The target was a bacterial SnoaL-like domain-containing protein. Its site combined loops rich in aromatic and other nonpolar residues with neighbouring helices that carried several charged side chains.

Target sequence, which may be one domain of the protein: MVLTPKQMDDKMDQHFAFEGNDDVDGVLATLTDDVDHDIVGWPFGPSRGREGARRFYETMFVDLADSTVRCVKRLYGPNFMVDESIWSGKAPGRPFGLEGRNRPLEFRLLHVLEFAESGDIKRENVWIDLAAIMQQLPQD

Starting sequence of the binder, a three-helix miniprotein of 68 residues: LEERVRELLAQAKEYLDDPDVPVEDVKRLREQHEELRAQLPPSMPLHIPEVNIGIDTLEMKIRELEAR

Predicted starting complex, target first:
Amino acid sequence: MVLTPKQMDDKMDQHFAFEGNDDVDGVLATLTDDVDHDIVGWPFGPSRGREGARRFYETMFVDLADSTVRCVKRLYGPNFMVDESIWSGKAPGRPFGLEGRNRPLEFRLLHVLEFAESGDIKRENVWIDLAAIMQQLPQD
Amino acid sequence: LEERVRELLAQAKEYLDDPDVPVEDVKRLREQHEELRAQLPPSMPLHIPEVNIGIDTLEMKIRELEAR
Repeated sequence: MVLTPKQMDDKMDQHFAFEGNDDVDGVLATLTDDVDHDIVGWPFGPSRGREGARRFYETMFVDLADSTVRCVKRLYGPNFMVDESIWSGKAPGRPFGLEGRNRPLEFRLLHVLEFAESGDIKRENVWIDLAAIMQQLPQD
Repeated sequence: LEERVRELLAQAKEYLDDPDVPVEDVKRLREQHEELRAQLPPSMPLHIPEVNIGIDTLEMKIRELEAR
């Protein structure tokens, strides 16, 4: 079954809403049990399954706070979406290993998402503007 | 030093994936990351964030194991 753009939007909006509330279990519920979770540049590399994704989200929810995600653009294909967004918030922890010191932070990010026929996300590939993060979080 | 960073992060991944790893081994690996971070010269600034991720993730694993 091929998902409509609206079905993909609804799932991704739900996924972002759970992230905005630091709700790890909610985020994981939008993923398939065997999700391919691939945050480009993450030093542990991509992971398979909800447990690997859990470790990433638990880290991010400690490191980042007060998040807002604003959609810039979405592009769609058969059971896949590309989402261009801007994340805004602050960094109480050490996002991507960079000392945040509770400083405000804003960066562009890109998601390439593949959906299972159930509507759940089976692959989440994320690219971030790390250069922008490094410029906003100088490390002394 | 770059190869040592990769070795420690690979070992961290092995421990993170092991539900039965002794907590004392995870604490020792965290200490090794901290020692390596102290040795990284200013000319290698991109590896300090990677080692910080290793330390923070190992600390989370320690909390999980101790909460059992």

Every structure and binding outcome described here was predicted by computation rather than measured.

One target loop presented Trp42, Pro43, Phe44 and Pro46, and another presented Arg94, Phe96, Gly97 and Leu98. The target's helices added a mostly polar stretch from Glu51 to Asp63, as well as Leu130 and Met134. In the starting binder, Leu9, Ala12, Lys13 and Leu16 of the first helix gathered around target Phe44. The third helix made most of the other contacts, with its Ile53 touching both loops. This sequence was the initial working design, and each step tested one mutation against the working design of that moment.

Step 1 changed threonine 57 to histidine in the binder's third helix, and the result was more likely to bind, by the model. Thr57 had touched only target Phe44, whereas His57 also reached Trp42 and Thr59. The larger, flat ring probably filled the space between the aromatic loop and the adjacent target helix more fully. Meanwhile, binder Leu9 shifted from target Phe44 to Pro43, and binder Ala12 lost contact with Phe44. His57 entered the working design.

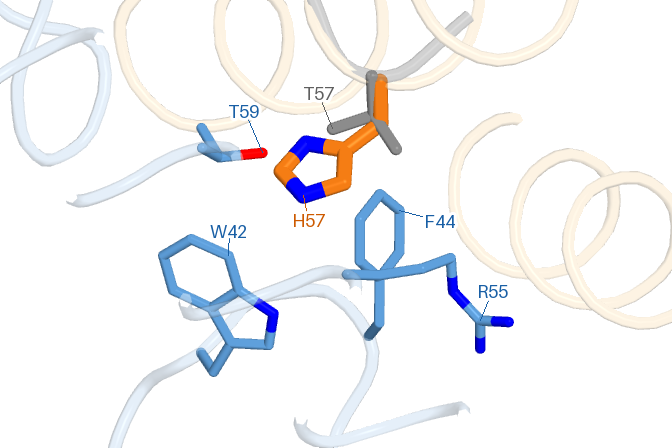
Threonine 57 to histidine, with the old side chain in gray, the new one in orange, and target Trp42, Phe44, Arg55 and Thr59 in blue. Dashes in these pictures mark polar contacts in a single prediction; the text goes by what most predictions agree on, which may be fewer bonds.

Step 2, histidine 57 to aspartate, was predicted to destabilize the complex severely. His57 had rested against target Trp42, Phe44 and Thr59, but the aspartate variant could not be placed reliably, so its contacts were unknown. A short carboxylate would plausibly pay heavily for shedding water beside two aromatic rings while offering them little surface. His57 stayed.

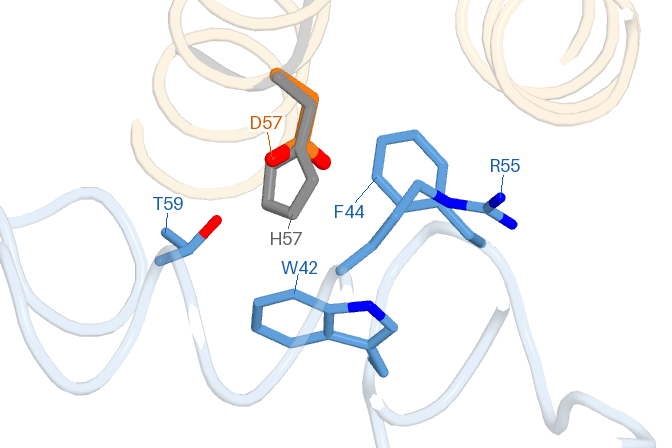
Histidine 57 to aspartate, overlaid on the earlier design's pose, with target Trp42, Phe44, Arg55 and Thr59.

In step 3, mutating leucine 46 to isoleucine in the binder's third helix left the design about level by the score. Both isomers lay against target Met134, which suggested that this nonpolar contact was insensitive to where the side chain branched. Leu46 was retained.

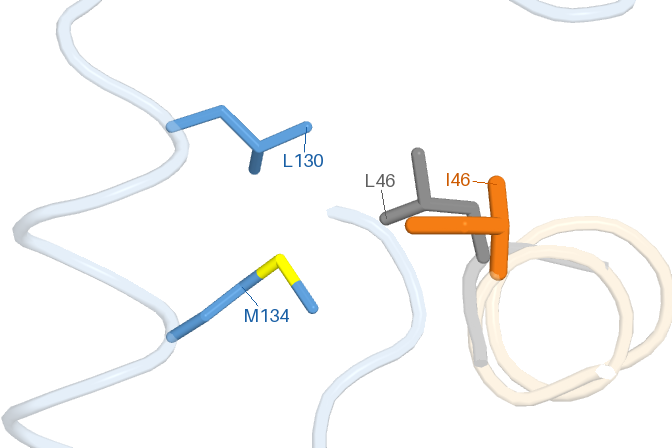
Leucine 46 to isoleucine, with target Leu130 and Met134.

Step 4 took lysine 13 to tyrosine in the first helix, giving what was expected to be a far weaker binder. Lys13 had leaned on target Phe44, as the flexible hydrocarbon stem of lysine can. No dependable arrangement of the complex emerged with tyrosine. Its rigid ring may not have fitted beside the loop, though there were no contacts to confirm this. The mutation was dropped.

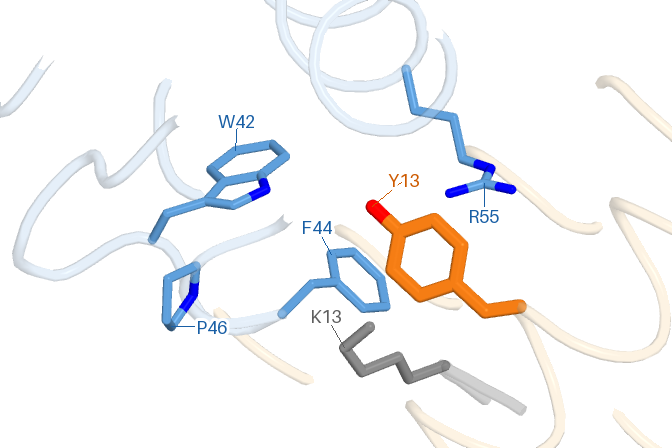
Lysine 13 to tyrosine, with target Trp42, Phe44, Pro46 and Arg55.

With isoleucine 53 to valine, in step 5, the design was about as likely to bind as before, by the model. Valine, one carbon smaller, preserved the central contacts with target Trp42, Pro43, Phe44 and Phe96 but no longer reached Gly97. Binder Leu9 regained target Phe44, and binder Lys13 formed hydrogen bonds to the target backbone at Phe44 and Pro46. These gains may have offset the loss. The working design kept Ile53.

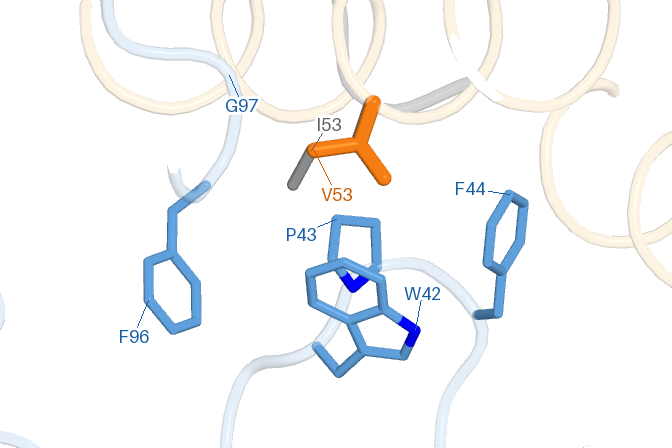
Isoleucine 53 to valine, among target Trp42, Pro43, Phe44, Phe96 and Gly97.

Step 6 changed glutamate 50 to phenylalanine in the third helix and had little predicted effect on the stability of the complex. Either side chain met only target Pro43, so the aromatic ring found no additional partner. Binder Leu9 traded target Pro43 for Phe44. Glu50 remained.

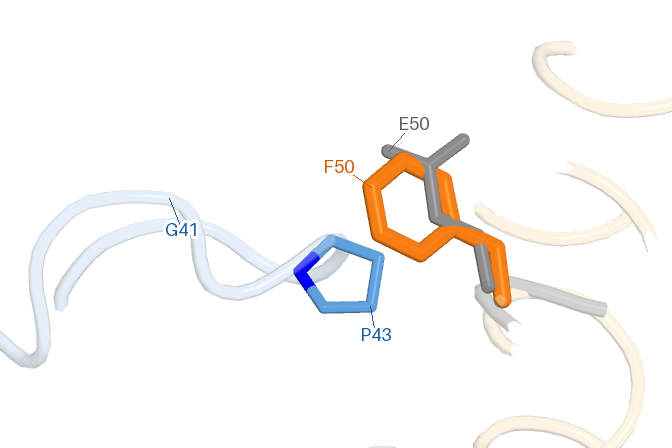
Glutamate 50 to phenylalanine, with target Gly41 and Pro43.

Leucine 9 to phenylalanine, in step 7, was inferior by the score. Leu9 of the first helix had touched target Pro43, and Phe9 touched both Pro43 and Phe44, but binder Lys13 lost its own contact with Phe44. The bulkier ring may have disturbed the way the helix sat against the loop, so that a local gain came at a neighbour's expense. Leu9 was kept.

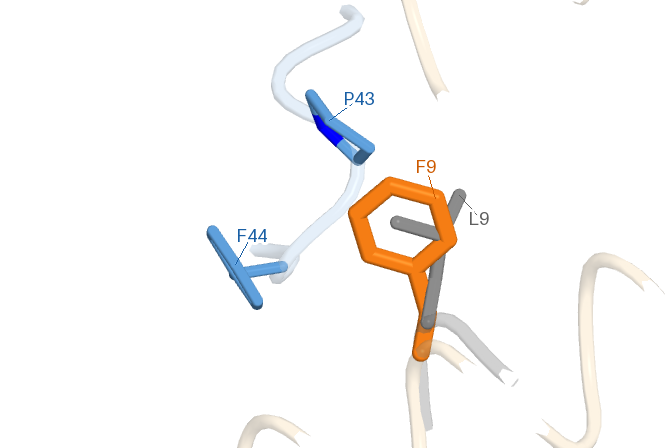
Leucine 9 to phenylalanine, beside target Pro43 and Phe44.

Step 8 mutated aspartate 17 to glutamine in the first helix, and the expected binding strength hardly moved. Asp17 had formed a salt bridge with target Arg55, whereas neutral Gln17 had no persistent contact with the target. Binder Lys13 gained a hydrogen bond to the backbone of target Phe44. Either this compensated, or the salt bridge contributed little, as is common for ion pairs exposed to water. The mutation was not adopted.

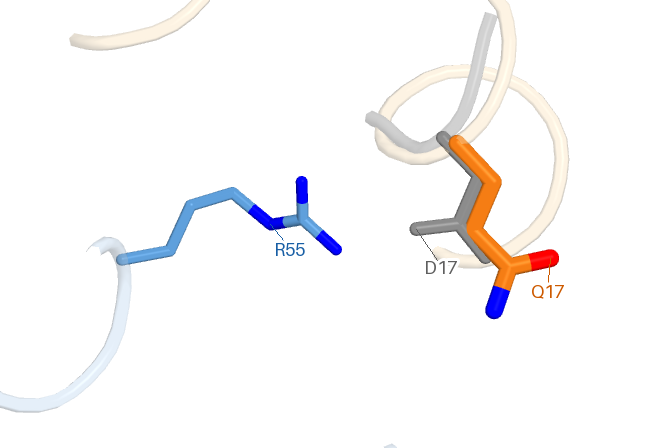
Aspartate 17 to glutamine, with target Arg55.

In step 9, proline 49 to valine in the third helix made the design less likely to bind, by the model. Both residues sat against target Gly97 and Leu98, so the contacts alone did not explain the result. Valine branches close to the backbone and may have been awkward so near the target loop. Pro49 stayed in the working design.

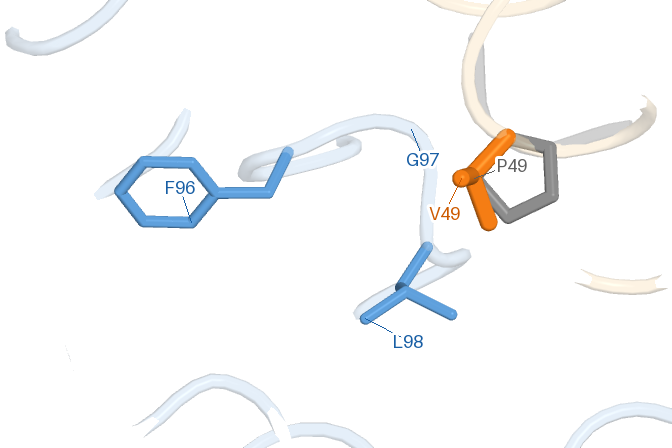
Proline 49 to valine, with target Phe96, Gly97 and Leu98.

Step 10, aspartate 17 to glutamate, was neither superior nor inferior by the score. Although the negative charge was preserved, the longer side chain only grazed target Arg55 and the salt bridge was lost. Binder Lys13 again acquired a hydrogen bond to the backbone of target Phe44. The ion pair seemed to depend on geometry as well as charge. Asp17 was retained.

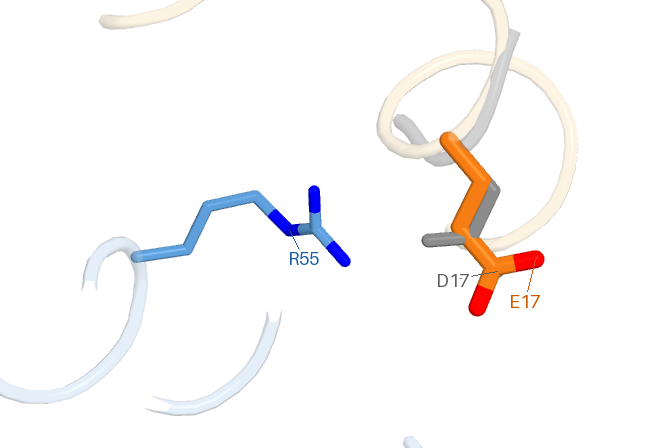
Aspartate 17 to glutamate, with target Arg55.

Step 11 changed aspartate 17 to threonine, for a binder of similar expected strength. The salt bridge gave way to a marginal contact with target Arg55, and the same Lys13 hydrogen bond to the target backbone appeared. Position 17 thus seemed to accept polar side chains of differing length and charge. The working design was unchanged.

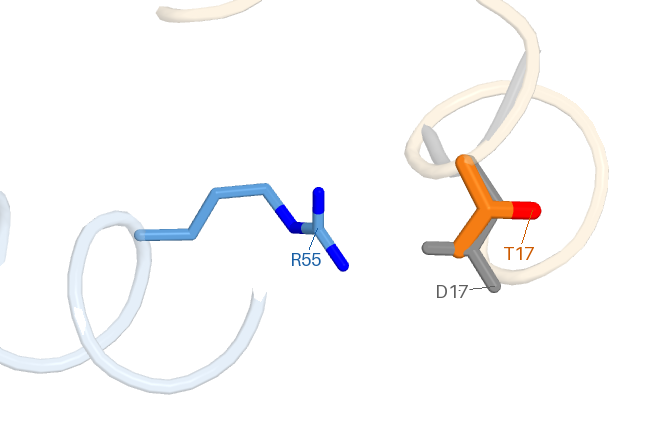
Aspartate 17 to threonine, with target Arg55.

Proline 49 to alanine, in step 12, was predicted to stabilize the complex. Ala49 kept the contacts with target Gly97 and Leu98. Elsewhere, binder Leu9 and Ala12 both returned to target Phe44, and binder Glu64 no longer lay near the like-charged target Glu58. A lone methyl group may have let the binder settle more comfortably against the loop, and alanine also suits a helical backbone. Ala49 joined His57 in the working design.

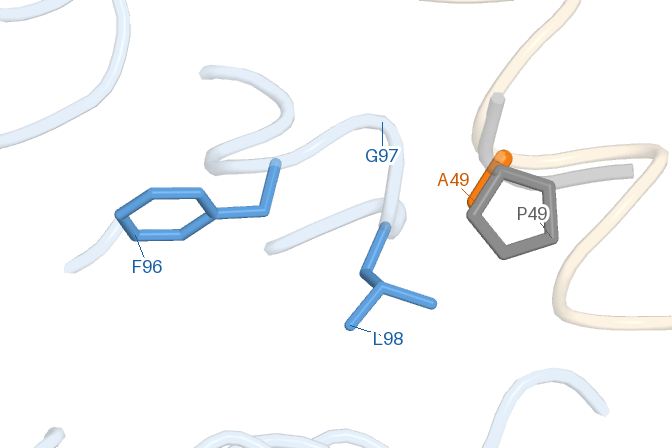
Proline 49 to alanine, with target Phe96, Gly97 and Leu98.

Step 13 repeated leucine 46 to isoleucine on this new background, and the modelled likelihood of binding was again essentially unaltered. Isoleucine took over leucine's contact with target Met134, with no change elsewhere in the interface. Leu46 stayed.

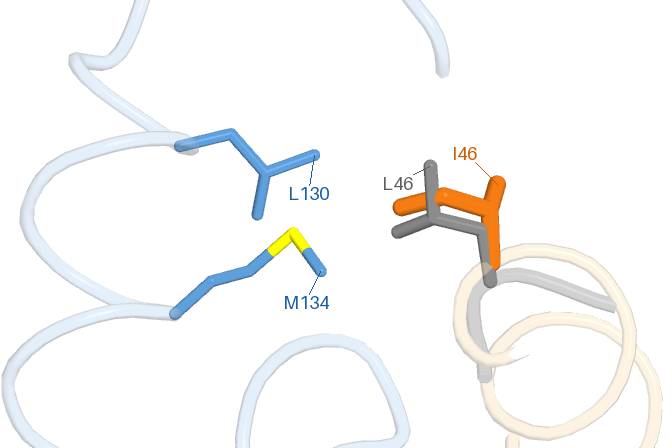
Leucine 46 to isoleucine, beside target Leu130 and Met134.

In step 14, histidine 33 to phenylalanine in the second helix gave a comparable design by the score. Neither residue engaged the target consistently, so the added hydrophobicity presumably had nothing at the interface to act on. Binder Glu64 came back near target Glu58 without evident cost. His33 was kept.

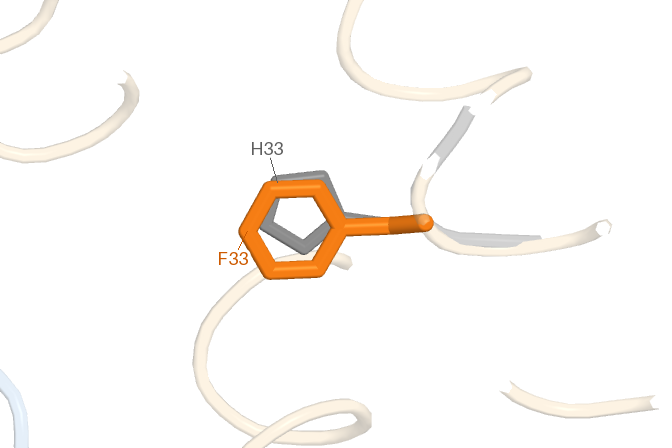
Histidine 33 to phenylalanine, with no target residue near enough to be drawn.

Step 15 took glutamate 50 to alanine and was predicted to leave the complex about as stable. Glu50 had rested on target Pro43, which alanine scarcely reached. Binder Leu9 and Ala12 lost target Phe44, while binder Glu64 moved away from the like charge of target Glu51. The Pro43 contact from position 50 appeared dispensable, but the mutation brought no advantage and was set aside.

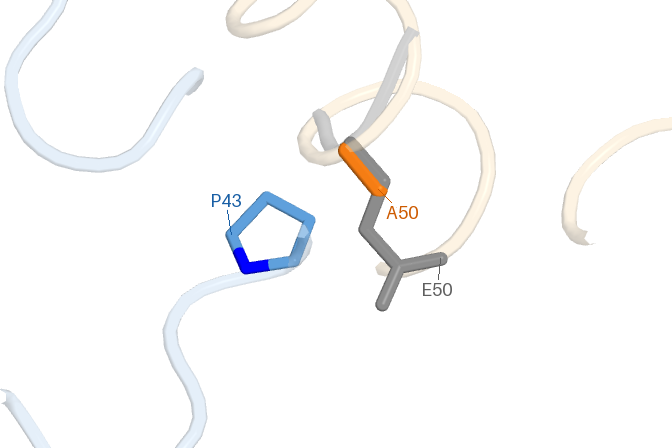
Glutamate 50 to alanine, with target Pro43.

Histidine 57 to tyrosine, in step 16, was expected to yield neither a stronger nor a weaker binder. In the working design, His57 contacted target Trp42, Phe44 and Thr59 and by now also made a hydrogen bond to Thr59. Tyr57 lay against target Trp42, Phe44 and Arg55, with hydrogen bonds to Trp42 and the backbone of Phe56. Binder Glu64 replaced Asp17 as the salt-bridge partner of target Arg55, and binder Leu9 and Glu50 lost target Pro43. Two different rings with hydrogen-bonding groups thus seemed to serve equally well through different arrangements. His57 remained.

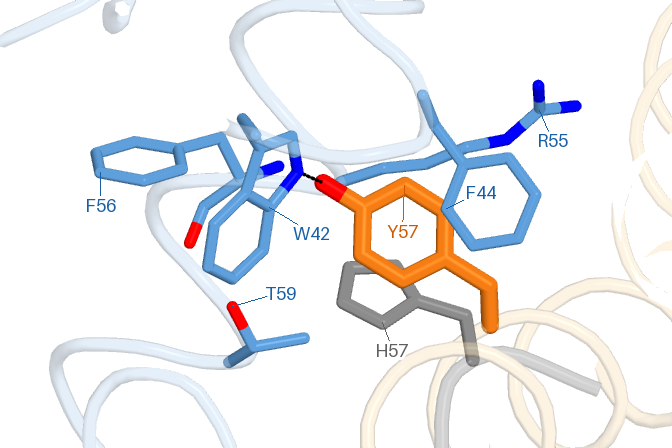
Histidine 57 to tyrosine, among target Trp42, Phe44, Arg55, Phe56 and Thr59.

Step 17 mutated glutamate 50 to serine, which made no appreciable difference by the score. Serine maintained the contact with target Pro43, binder His57 added one with target Arg55, and binder Ala12 lost target Phe44. With acidic, aromatic and small residues all faring alike, position 50 appeared to impose few demands. Glu50 was retained.

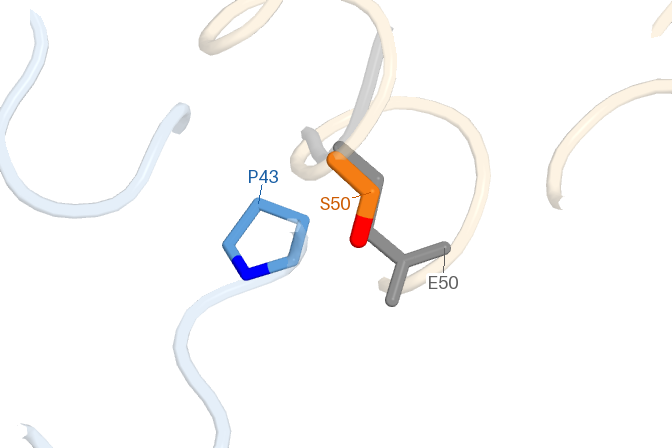
Glutamate 50 to serine, with target Pro43.

In step 18, alanine 49 to isoleucine was expected to produce a weaker binder. Ile49 still touched target Gly97 and Leu98, but binder Leu9 lost target Phe44. Binder Arg37 also drew away from the like-charged target Arg94, a relief that was apparently insufficient. As with valine, a branched side chain here may have held the helix off the loop. Ala49 was kept.

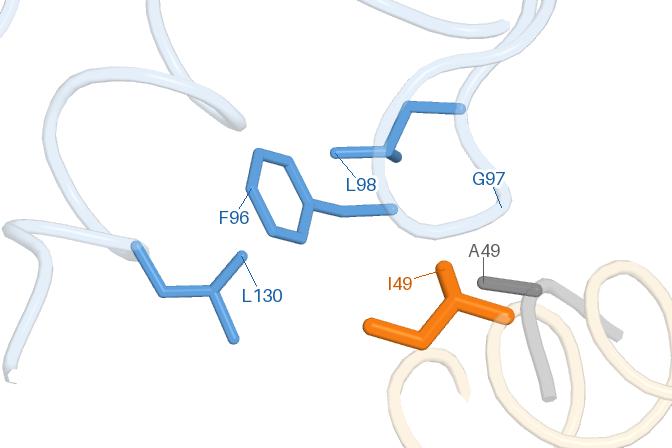
Alanine 49 to isoleucine, with target Phe96, Gly97, Leu98 and Leu130.

Step 19 changed leucine 16 to isoleucine in the first helix, leaving the design about equally likely to bind, by the model. Ile16 preserved the contacts with target Phe44 and Arg55, but the hydrogen bond from its backbone to Arg55 disappeared, as did that between binder His57 and target Thr59. Binder Glu64 gained a salt bridge with target Arg55 while approaching the like charge of Glu58. These changes may have roughly cancelled, and Leu16 stayed.

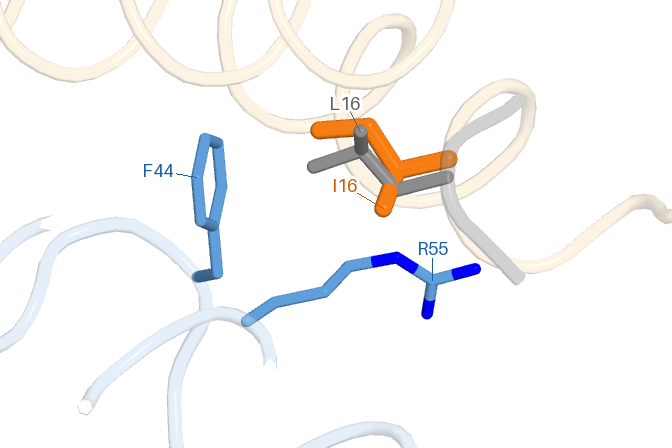
Leucine 16 to isoleucine, with target Phe44 and Arg55.

The best design overall was the one reached in step 12, which carried threonine 57 to histidine and proline 49 to alanine. It was far superior to the starting design by the score, and its interface was predicted with confidence.

Final binder sequence: LEERVRELLAQAKEYLDDPDVPVEDVKRLREQHEELRAQLPPSMPLHIAEVNIGIDHLEMKIRELEAR

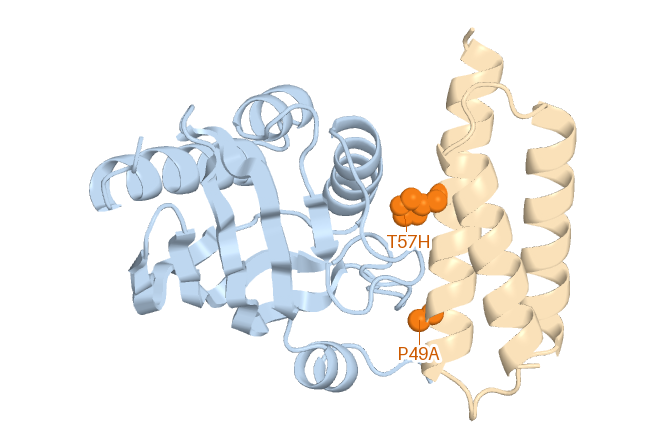
The whole final complex, with the target in pale blue, the binder in pale orange, and the side chains that differ from the start as orange spheres.

Taken together, the predictions favored a binder whose third helix spanned both target loops. At binder position 57 they favored a ring capable of hydrogen bonding, histidine or tyrosine, against target Trp42 and Phe44. At position 49 they favored a small alanine against target Gly97 and Leu98, and at position 53 they accepted either isoleucine or valine between the loops. The binder's first helix completed the enclosure of target Phe44 with Leu9, Ala12, Lys13 and either leucine or isoleucine at 16, and either of those isomers at 46 covered target Met134. Binder Asn52 made a hydrogen bond to the backbone of target Gly97, binder Asp56 paired with target Arg94, and binder Met60 lay along target Arg55, Glu58 and Thr59, although no mutation tested these three positions. Binder positions 17, 33 and 50 tolerated every substitution tried, without gain. The predictions disfavored valine or isoleucine at 49 and phenylalanine at 9, and weighed most heavily against aspartate at 57 and tyrosine at 13.